# Shaping a minibinder against pyridoxamine 5'-phosphate oxidase

Our target is pyridoxamine 5'-phosphate oxidase from Streptomyces, possibly just one domain of it: MYANDGFRELDRQECLQLLAKVPVGRIVHTRQALPAVLPVNFALDGDGTVLLRTSAASELVRAIHGSVVAFEADQVDPDTQSGWSVVVTGAATVVTDAAEHERLVRTGPRSWAPAPHEVFVRIAPELVTGRELVGGRSLYGLTP

We start from this 65-residue minibinder: SKAKKRRRLILEKMLQRAKKQLKELEKALKKNSGHKPLSKIIKILIKNVKEDIVEIKEKLDEVDQ

The two are predicted to dock like this:
């Protein structure tokens, strides 16, 4: 039986370090006046920008382009009853600069469900918040 | 009604956002006319935004009825 040691608030740098450890998160946005959540694979750009790659024709791009969204990623270890959650909130914009697009084709995230005419979406890290539940030991390479 | 007024305001904000998106995409298309794969992507985005504008205008007409 594991004791619950409580939650620790994470600073921005800790949040970004944790985001780099997982390949999938969730986009949270409003669609038709209701909350919508969609799992997506992602990568981070150097300034903490969240990068997605998906079809230009997708309902996701249509729904989030030009709006503020939340992106959430987490990791939970049920054996140690520990984990973390990070939320990035910011504007979602489609990459339309040719040099940036070509750079991301070469070095950006790969689509797990490839489609024709893929586009890259950037979510600006305007607000980055996170919490860690620390179990019986420090996990994920972070120290107090 | 108050609900009708709120729905109209939401649709108007959506319309202004979509019009802004369209202007930005048209500018990007012109800038990238020599990049064939990206131009095709931008044309798809423009088509979608134009369809959104039509849908929003139809919904605004429905609220006014």
């Amino acid at each position: 039986m594991y004791a619950n040691d409580g939650f620790r608030e994470l600073d921005r740098q800790e949040c970004l370090q944790l985001l780099a450890k997982v390949p999938v998160g969730r986009i949270v946005h409003t669609r038709q006046a209701l909350p919508a959540v969609l799992p997506v694979n992602f990568a981070l750009d150097g300034d903490g920008t969240v990068l997605l790659r998906t079809s230009a024709a997708s309902e996701l791009v249509r729904a989030i382009h030009g709006s503020v969204v939340a992106f959430e990623a987490d990791q939970v270890d049920p054996d140690t009853q520990s984990g973390w959650s990070v939320v990035v909130t910011g504007a979602a914009t489609v990459v339309t600069d040719a040099a940036e697009h070509e750079r991301l084709v070469r070095t950006g995230p790969r689509s797990w469900a490839p489609a024709p005419h893929e586009v890259f979406v950037r979510i600006a890290p305007e607000l980055v918040t996170g919490r860690e539940l620390v179990g019986g030991r420090s996990l994920y390479g972070l120290t107090p | 009604s108050k609900a009708k007024k709120r729905r109209r305001l939401i649709l108007e904000k959506m319309l202004q956002r979509a019009k802004k998106q369209l202007k930005e995409l048209e500018k990007a298309l012109k800038k990238n006319s020599g990049h064939k794969p990206l131009s095709k992507i931008i044309k798809i985005l423009i088509k979608n935004v134009k369809e959104d504008i039509v849908e929003i205008k139809e919904k605004l007409d429905e609220v006014d009825q």

The binder lays two helices and their connecting loop against the target. The first helix meets the target's His65 and Thr96, the loop reaches Ala98 and Glu102, and the second helix runs from His101, His117 and Val119 past Ala56 to Arg62.

All the structures and binding outcomes here come from computation, and none is measured. At each step we compare one mutation with the parent sequence, the best design so far.

## 1. Leu45Ala

We begin with Leu45Ala, and computed binding goes down. In the parent, this second-helix leucine rests against the target's Ala56 and Val94. With alanine, the binder cannot be placed reliably, which suggests that this nonpolar patch needs the longer side chain. Leucine stays.

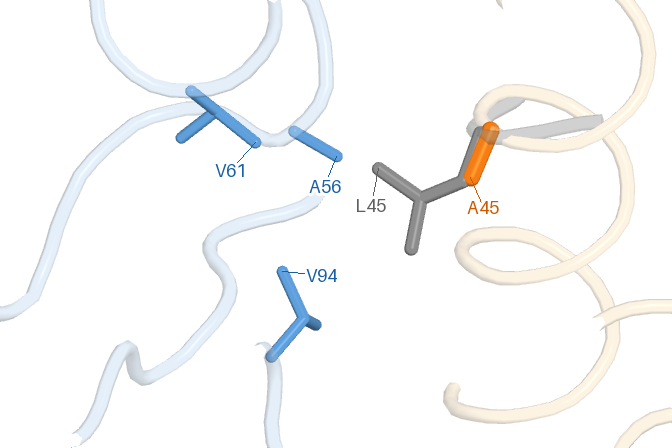
Leu45Ala, laid onto the parent's pose near the target's Ala56, Val61 and Val94, with the old side chain gray, the new one orange and target residues blue. Only one of the repeated predictions is pictured each time, with dashes for its possible hydrogen bonds; a bond that most other predictions lack is treated as absent in the text.

## 2. Lys40Tyr

Lys40Tyr leaves predicted affinity about level. Both side chains lie against the target's His117 from the second helix, so an aromatic ring apparently offers no more here than lysine's long stem. We keep lysine.

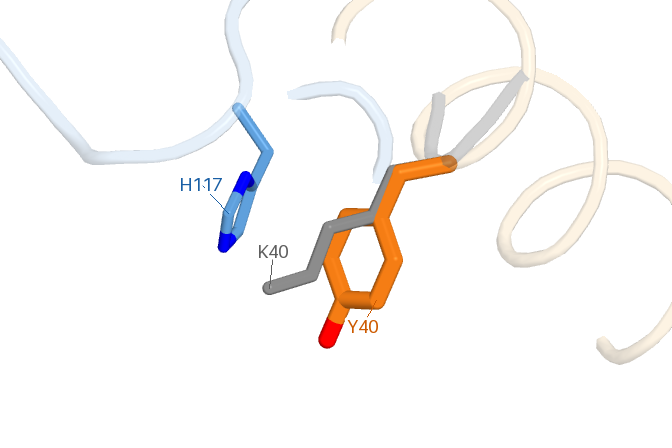
Lys40Tyr beside the target's His117.

## 3. Asn32Val

Asn32Val comes out behind in the prediction. The asparagine, on the binder's first helix, hydrogen-bonds to the backbone of the target's Thr96. Valine's side chain cannot make that bond, a likely reason why the pose becomes uncertain. We retain asparagine.

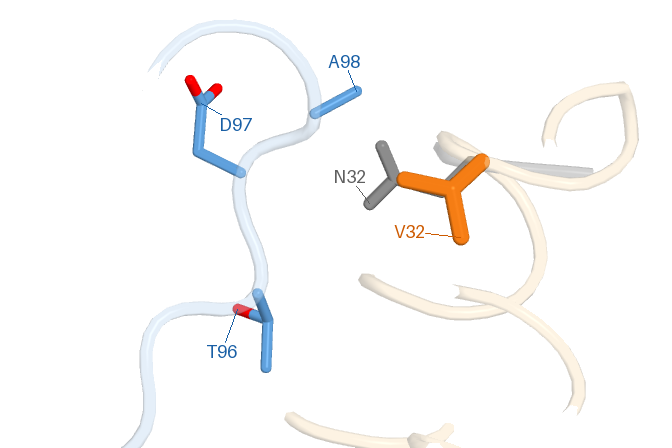
Asn32Val near the target's Thr96, Asp97 and Ala98.

## 4. Glu51Leu

With Glu51Leu, the modelled interface deteriorates. This second-helix glutamate forms a salt bridge with the target's Arg62, and the leucine variant has no dependable pose. Losing the charge may be responsible, so far as we can tell in this parent. Glutamate remains.

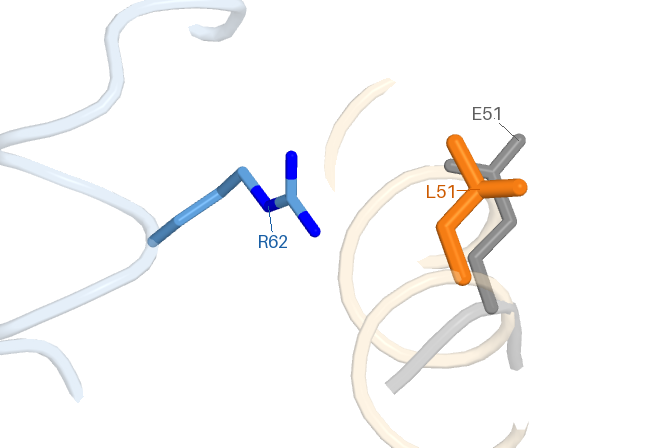
Glu51Leu next to the target's Arg62.

## 5. Asn48Gly

Asn48Gly comes out far ahead in the prediction. Asparagine sits against the target's Arg62, whereas glycine only grazes it.

Elsewhere, the binder's first helix gains ground: Ile10 meets the target's Ala33, Met14 meets its Gln32, and Arg17 hydrogen-bonds to the backbone of its Arg62. In exchange, the binder's Leu25 eases off His65, Leu45 leaves Val94, and Glu51 loses its salt bridge, which is evidently dispensable in this arrangement.

Glycine usually costs a helix some stability, but clearing space here seems to let the binder settle differently. This variant becomes the parent sequence.

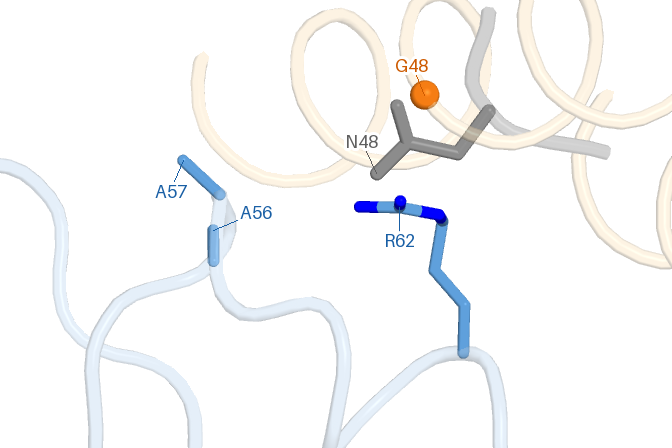
Asn48Gly near the target's Ala56, Ala57 and Arg62.

## 6. Ile41Ala

Ile41Ala increases predicted affinity. From the second helix, isoleucine presses on the target's His117 and Val119; alanine just brushes these, along with Ala56 and Glu118. The binder's His35 now leans on Glu102 and its Leu45 regains Val94, while its Ile42 leaves Thr96. The smaller side chain probably lets its neighbours fit better, and we carry it forward.

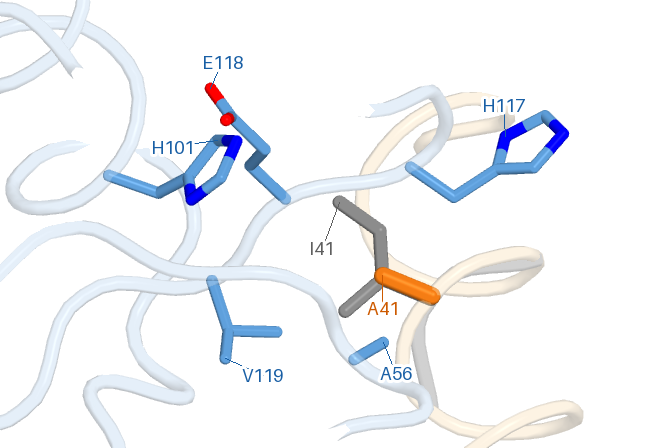
Ile41Ala among the target's Ala56, His101, His117, Glu118 and Val119.

## 7. Arg17Glu

Arg17Glu is predicted to destabilize the complex. From the first helix, arginine hydrogen-bonds to the target's Ser67 and to the backbone of Arg62, Ala63 and His65. Backbone carbonyls need a donor, which glutamate cannot supply, and it holds no lasting contact. The binder's Gln21 settles against His65, apparently without making up the loss. Arginine stays.

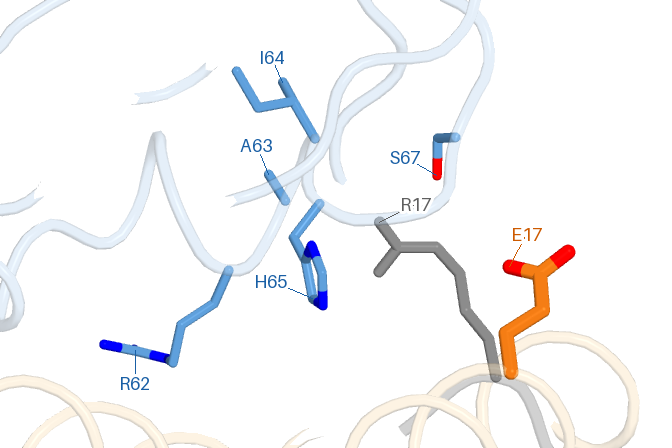
Arg17Glu facing the target's Arg62, Ala63, Ile64, His65 and Ser67.

## 8. Leu25Phe

When we make Leu25Phe, the modelled interface improves. Leucine hardly reaches the target's His65, but phenylalanine lies against both His65 and Val94. Along the same first helix, Gln21 now packs against His65 and Glu24 hydrogen-bonds to it, although the binder's Leu45 gives up Val94. The broad ring plausibly fills a gap that leucine leaves open. Phenylalanine joins the parent sequence.

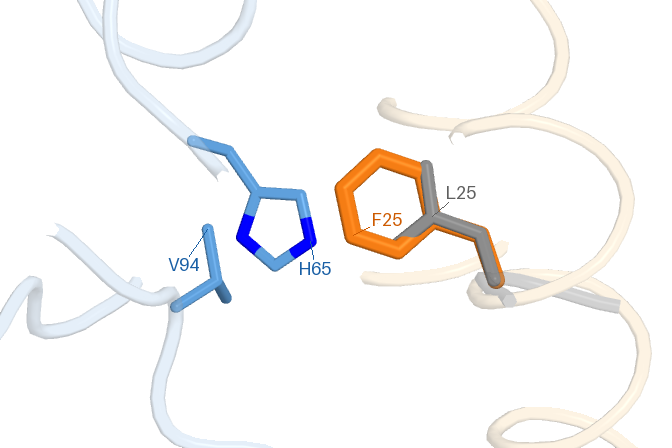
Leu25Phe beside the target's His65 and Val94.

## 9. Arg17Ile

For Arg17Ile, predicted affinity decreases. Arginine's hydrogen bonds to Ser67 and the nearby target backbone disappear, and isoleucine finds no stable partner. Since both an acidic and a nonpolar replacement fall behind, the likely requirement is arginine's reach and donor groups. We keep it.

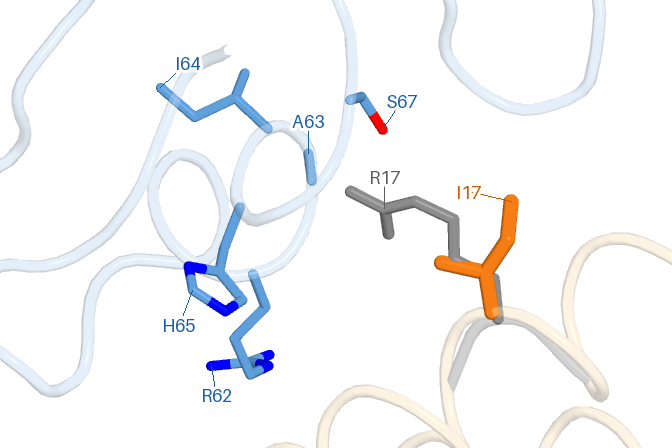
Arg17Ile near the target's Arg62, Ala63, Ile64, His65 and Ser67.

## 10. Gly48Tyr

Gly48Tyr sends computed binding sharply down. Where glycine only skims the target's Arg62, tyrosine packs against it and Ala57, yet the binder's distant Ile10 loses Ala33. With asparagine also trailing glycine, we can infer that bulk here props the binder away from its preferred seat. Glycine is retained.

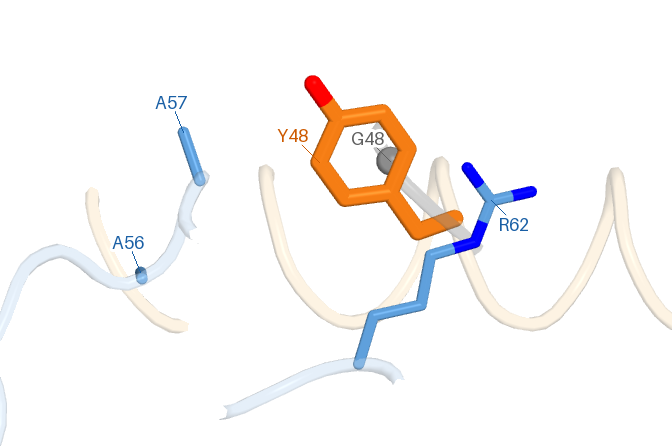
Gly48Tyr by the target's Ala56, Ala57 and Arg62.

## 11. Ile10Pro

Ile10Pro makes no clear difference in the prediction. Isoleucine touches the target's Ala33, while proline has no persistent contact and tends to disturb a helix. This outlying contact therefore seems to contribute little in itself. The parent is unchanged.

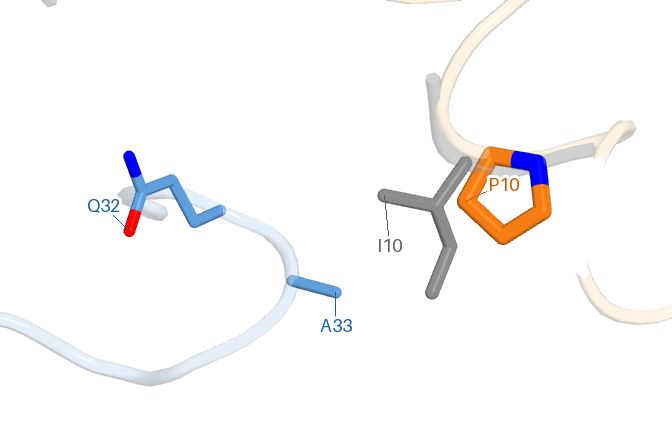
Ile10Pro near the target's Gln32 and Ala33.

## 12. Glu24Asp

Computed binding holds roughly steady with Glu24Asp. Glutamate hydrogen-bonds to the target's His65, and the shorter aspartate scarcely reaches it. That bond appears optional, perhaps because the binder's Gln21 and Phe25 also engage the histidine. We stay with glutamate.

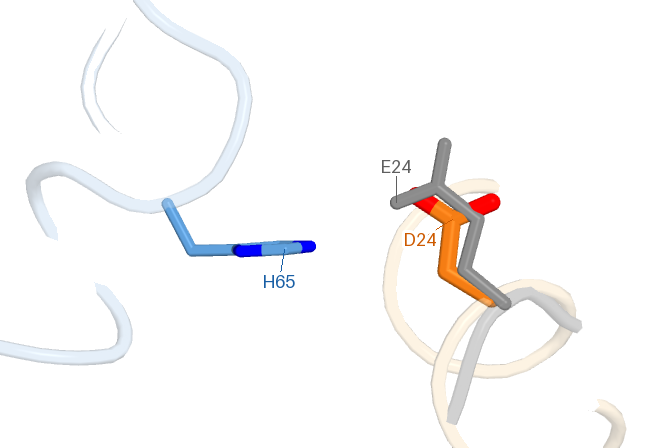
Glu24Asp next to the target's His65.

## 13. Ala41Phe

Ala41Phe falls far behind in the prediction. In place of alanine's light touch, the ring presses on the target's Ala56, Ala57, Val61 and Val119. The binder gains contacts from Asn32 to the Ala98 backbone, Ile42 to Thr96 and Leu45 to Ser58.

Along its first helix, however, Ile10, Met14 and Gln21 lose their packing against the target's Ala33, Gln32 and His65, respectively. The ring seems to act as a wedge, shifting the whole binder. Alanine stays.

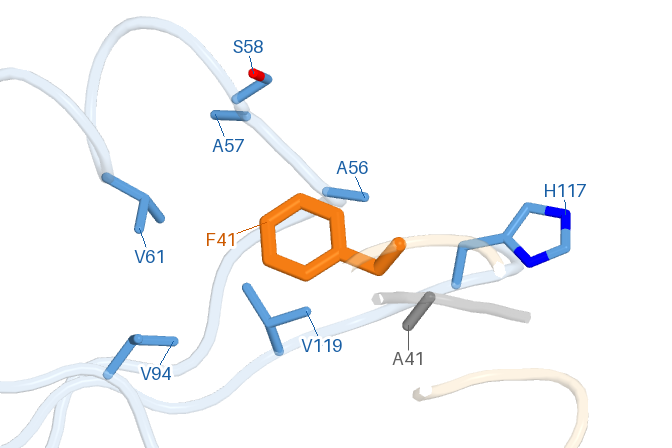
Ala41Phe among the target's Ala56, Ala57, Ser58, Val61, Val94, His117 and Val119.

## 14. Asp52Gln

With Asp52Gln, computed binding goes down. This second-helix aspartate lies against the target's Arg62 and forms a salt bridge with it. Neutral glutamine makes only glancing contact, so the negative charge probably matters. We keep aspartate.

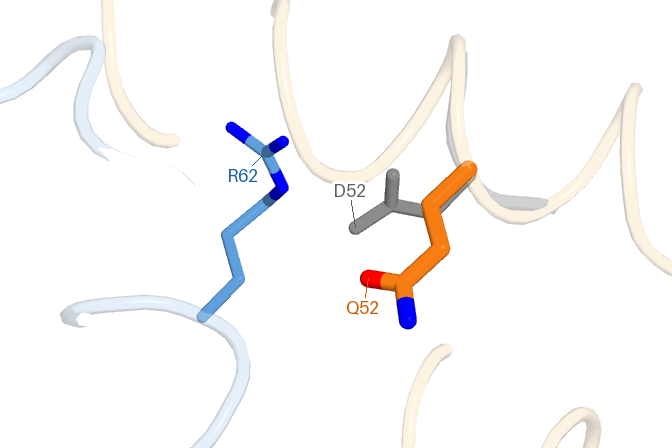
Asp52Gln beside the target's Arg62.

## 15. Ala41Met

The modelled interface deteriorates with Ala41Met. Methionine reaches the target's His101 and packs against His117, Glu118 and Val119, which alanine only brushes. The binder's Ile42 regains Thr96, but its Leu45 loses Val61. Even a flexible side chain seems too large here, so alanine remains.

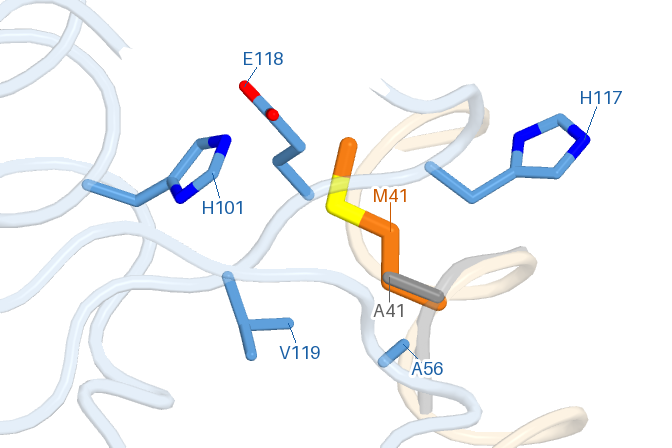
Ala41Met near the target's Ala56, His101, His117, Glu118 and Val119.

## 16. Ala41Ser

Ala41Ser finishes about even with the parent in the prediction. Serine adds a hydrogen bond to the backbone of the target's Glu118, without a clear benefit. Alanine and serine fare alike while isoleucine, methionine and phenylalanine trail, which points to size as the main constraint. We keep alanine.

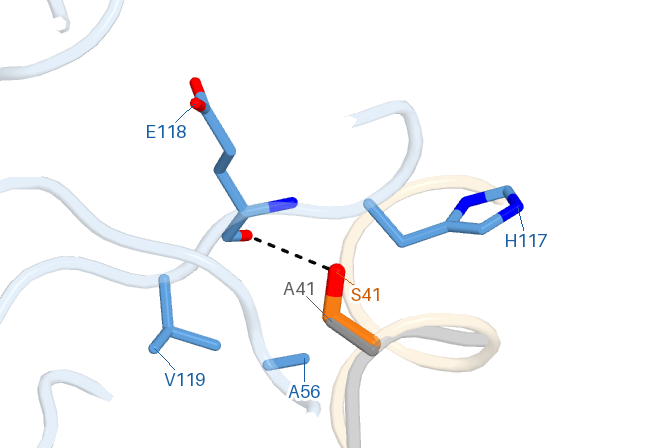
Ala41Ser beside the target's Ala56, His117, Glu118 and Val119.

## What this target wants from a binder

Our best design carries Asn48Gly, Ile41Ala and Leu25Phe, and comes out far ahead of the start in the prediction, with a confidently modelled interface: SKAKKRRRLILEKMLQRAKKQLKEFEKALKKNSGHKPLSKAIKILIKGVKEDIVEIKEKLDEVDQ

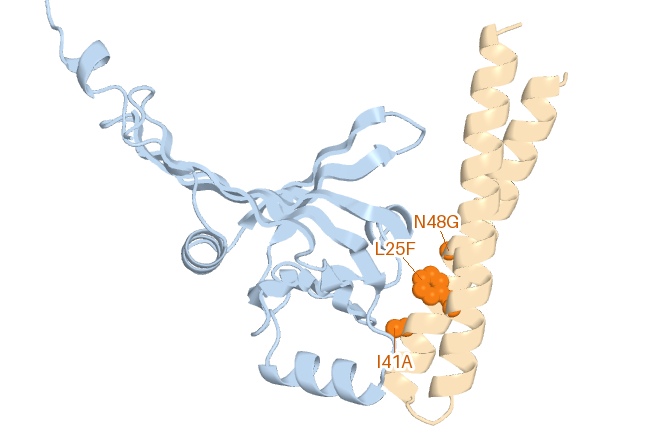
The whole final complex, with the target pale blue, the binder pale orange and the side chains that differ from the start as orange spheres.

On the binder's first helix, the predictions favor arginine at 17 to bond with the target's Ser67 and nearby backbone, an aromatic ring at 25 against His65 and Val94, and asparagine at 32 for the Thr96 backbone.

On the second helix, they favor leucine over alanine at 45, against the nonpolar patch around the target's Ala56, and an acidic residue at 52 opposite Arg62. Leucine at 51 is disfavored in the starting design, although the glutamate's salt bridge later disappears. Binder positions 10, 24 and 40 tolerate the replacements tried.

Above all, the predictions favor leaving room, with glycine at binder position 48 and alanine or serine at 41. Avoid bulk at both: larger side chains touch more of the target locally, yet predicted affinity decreases.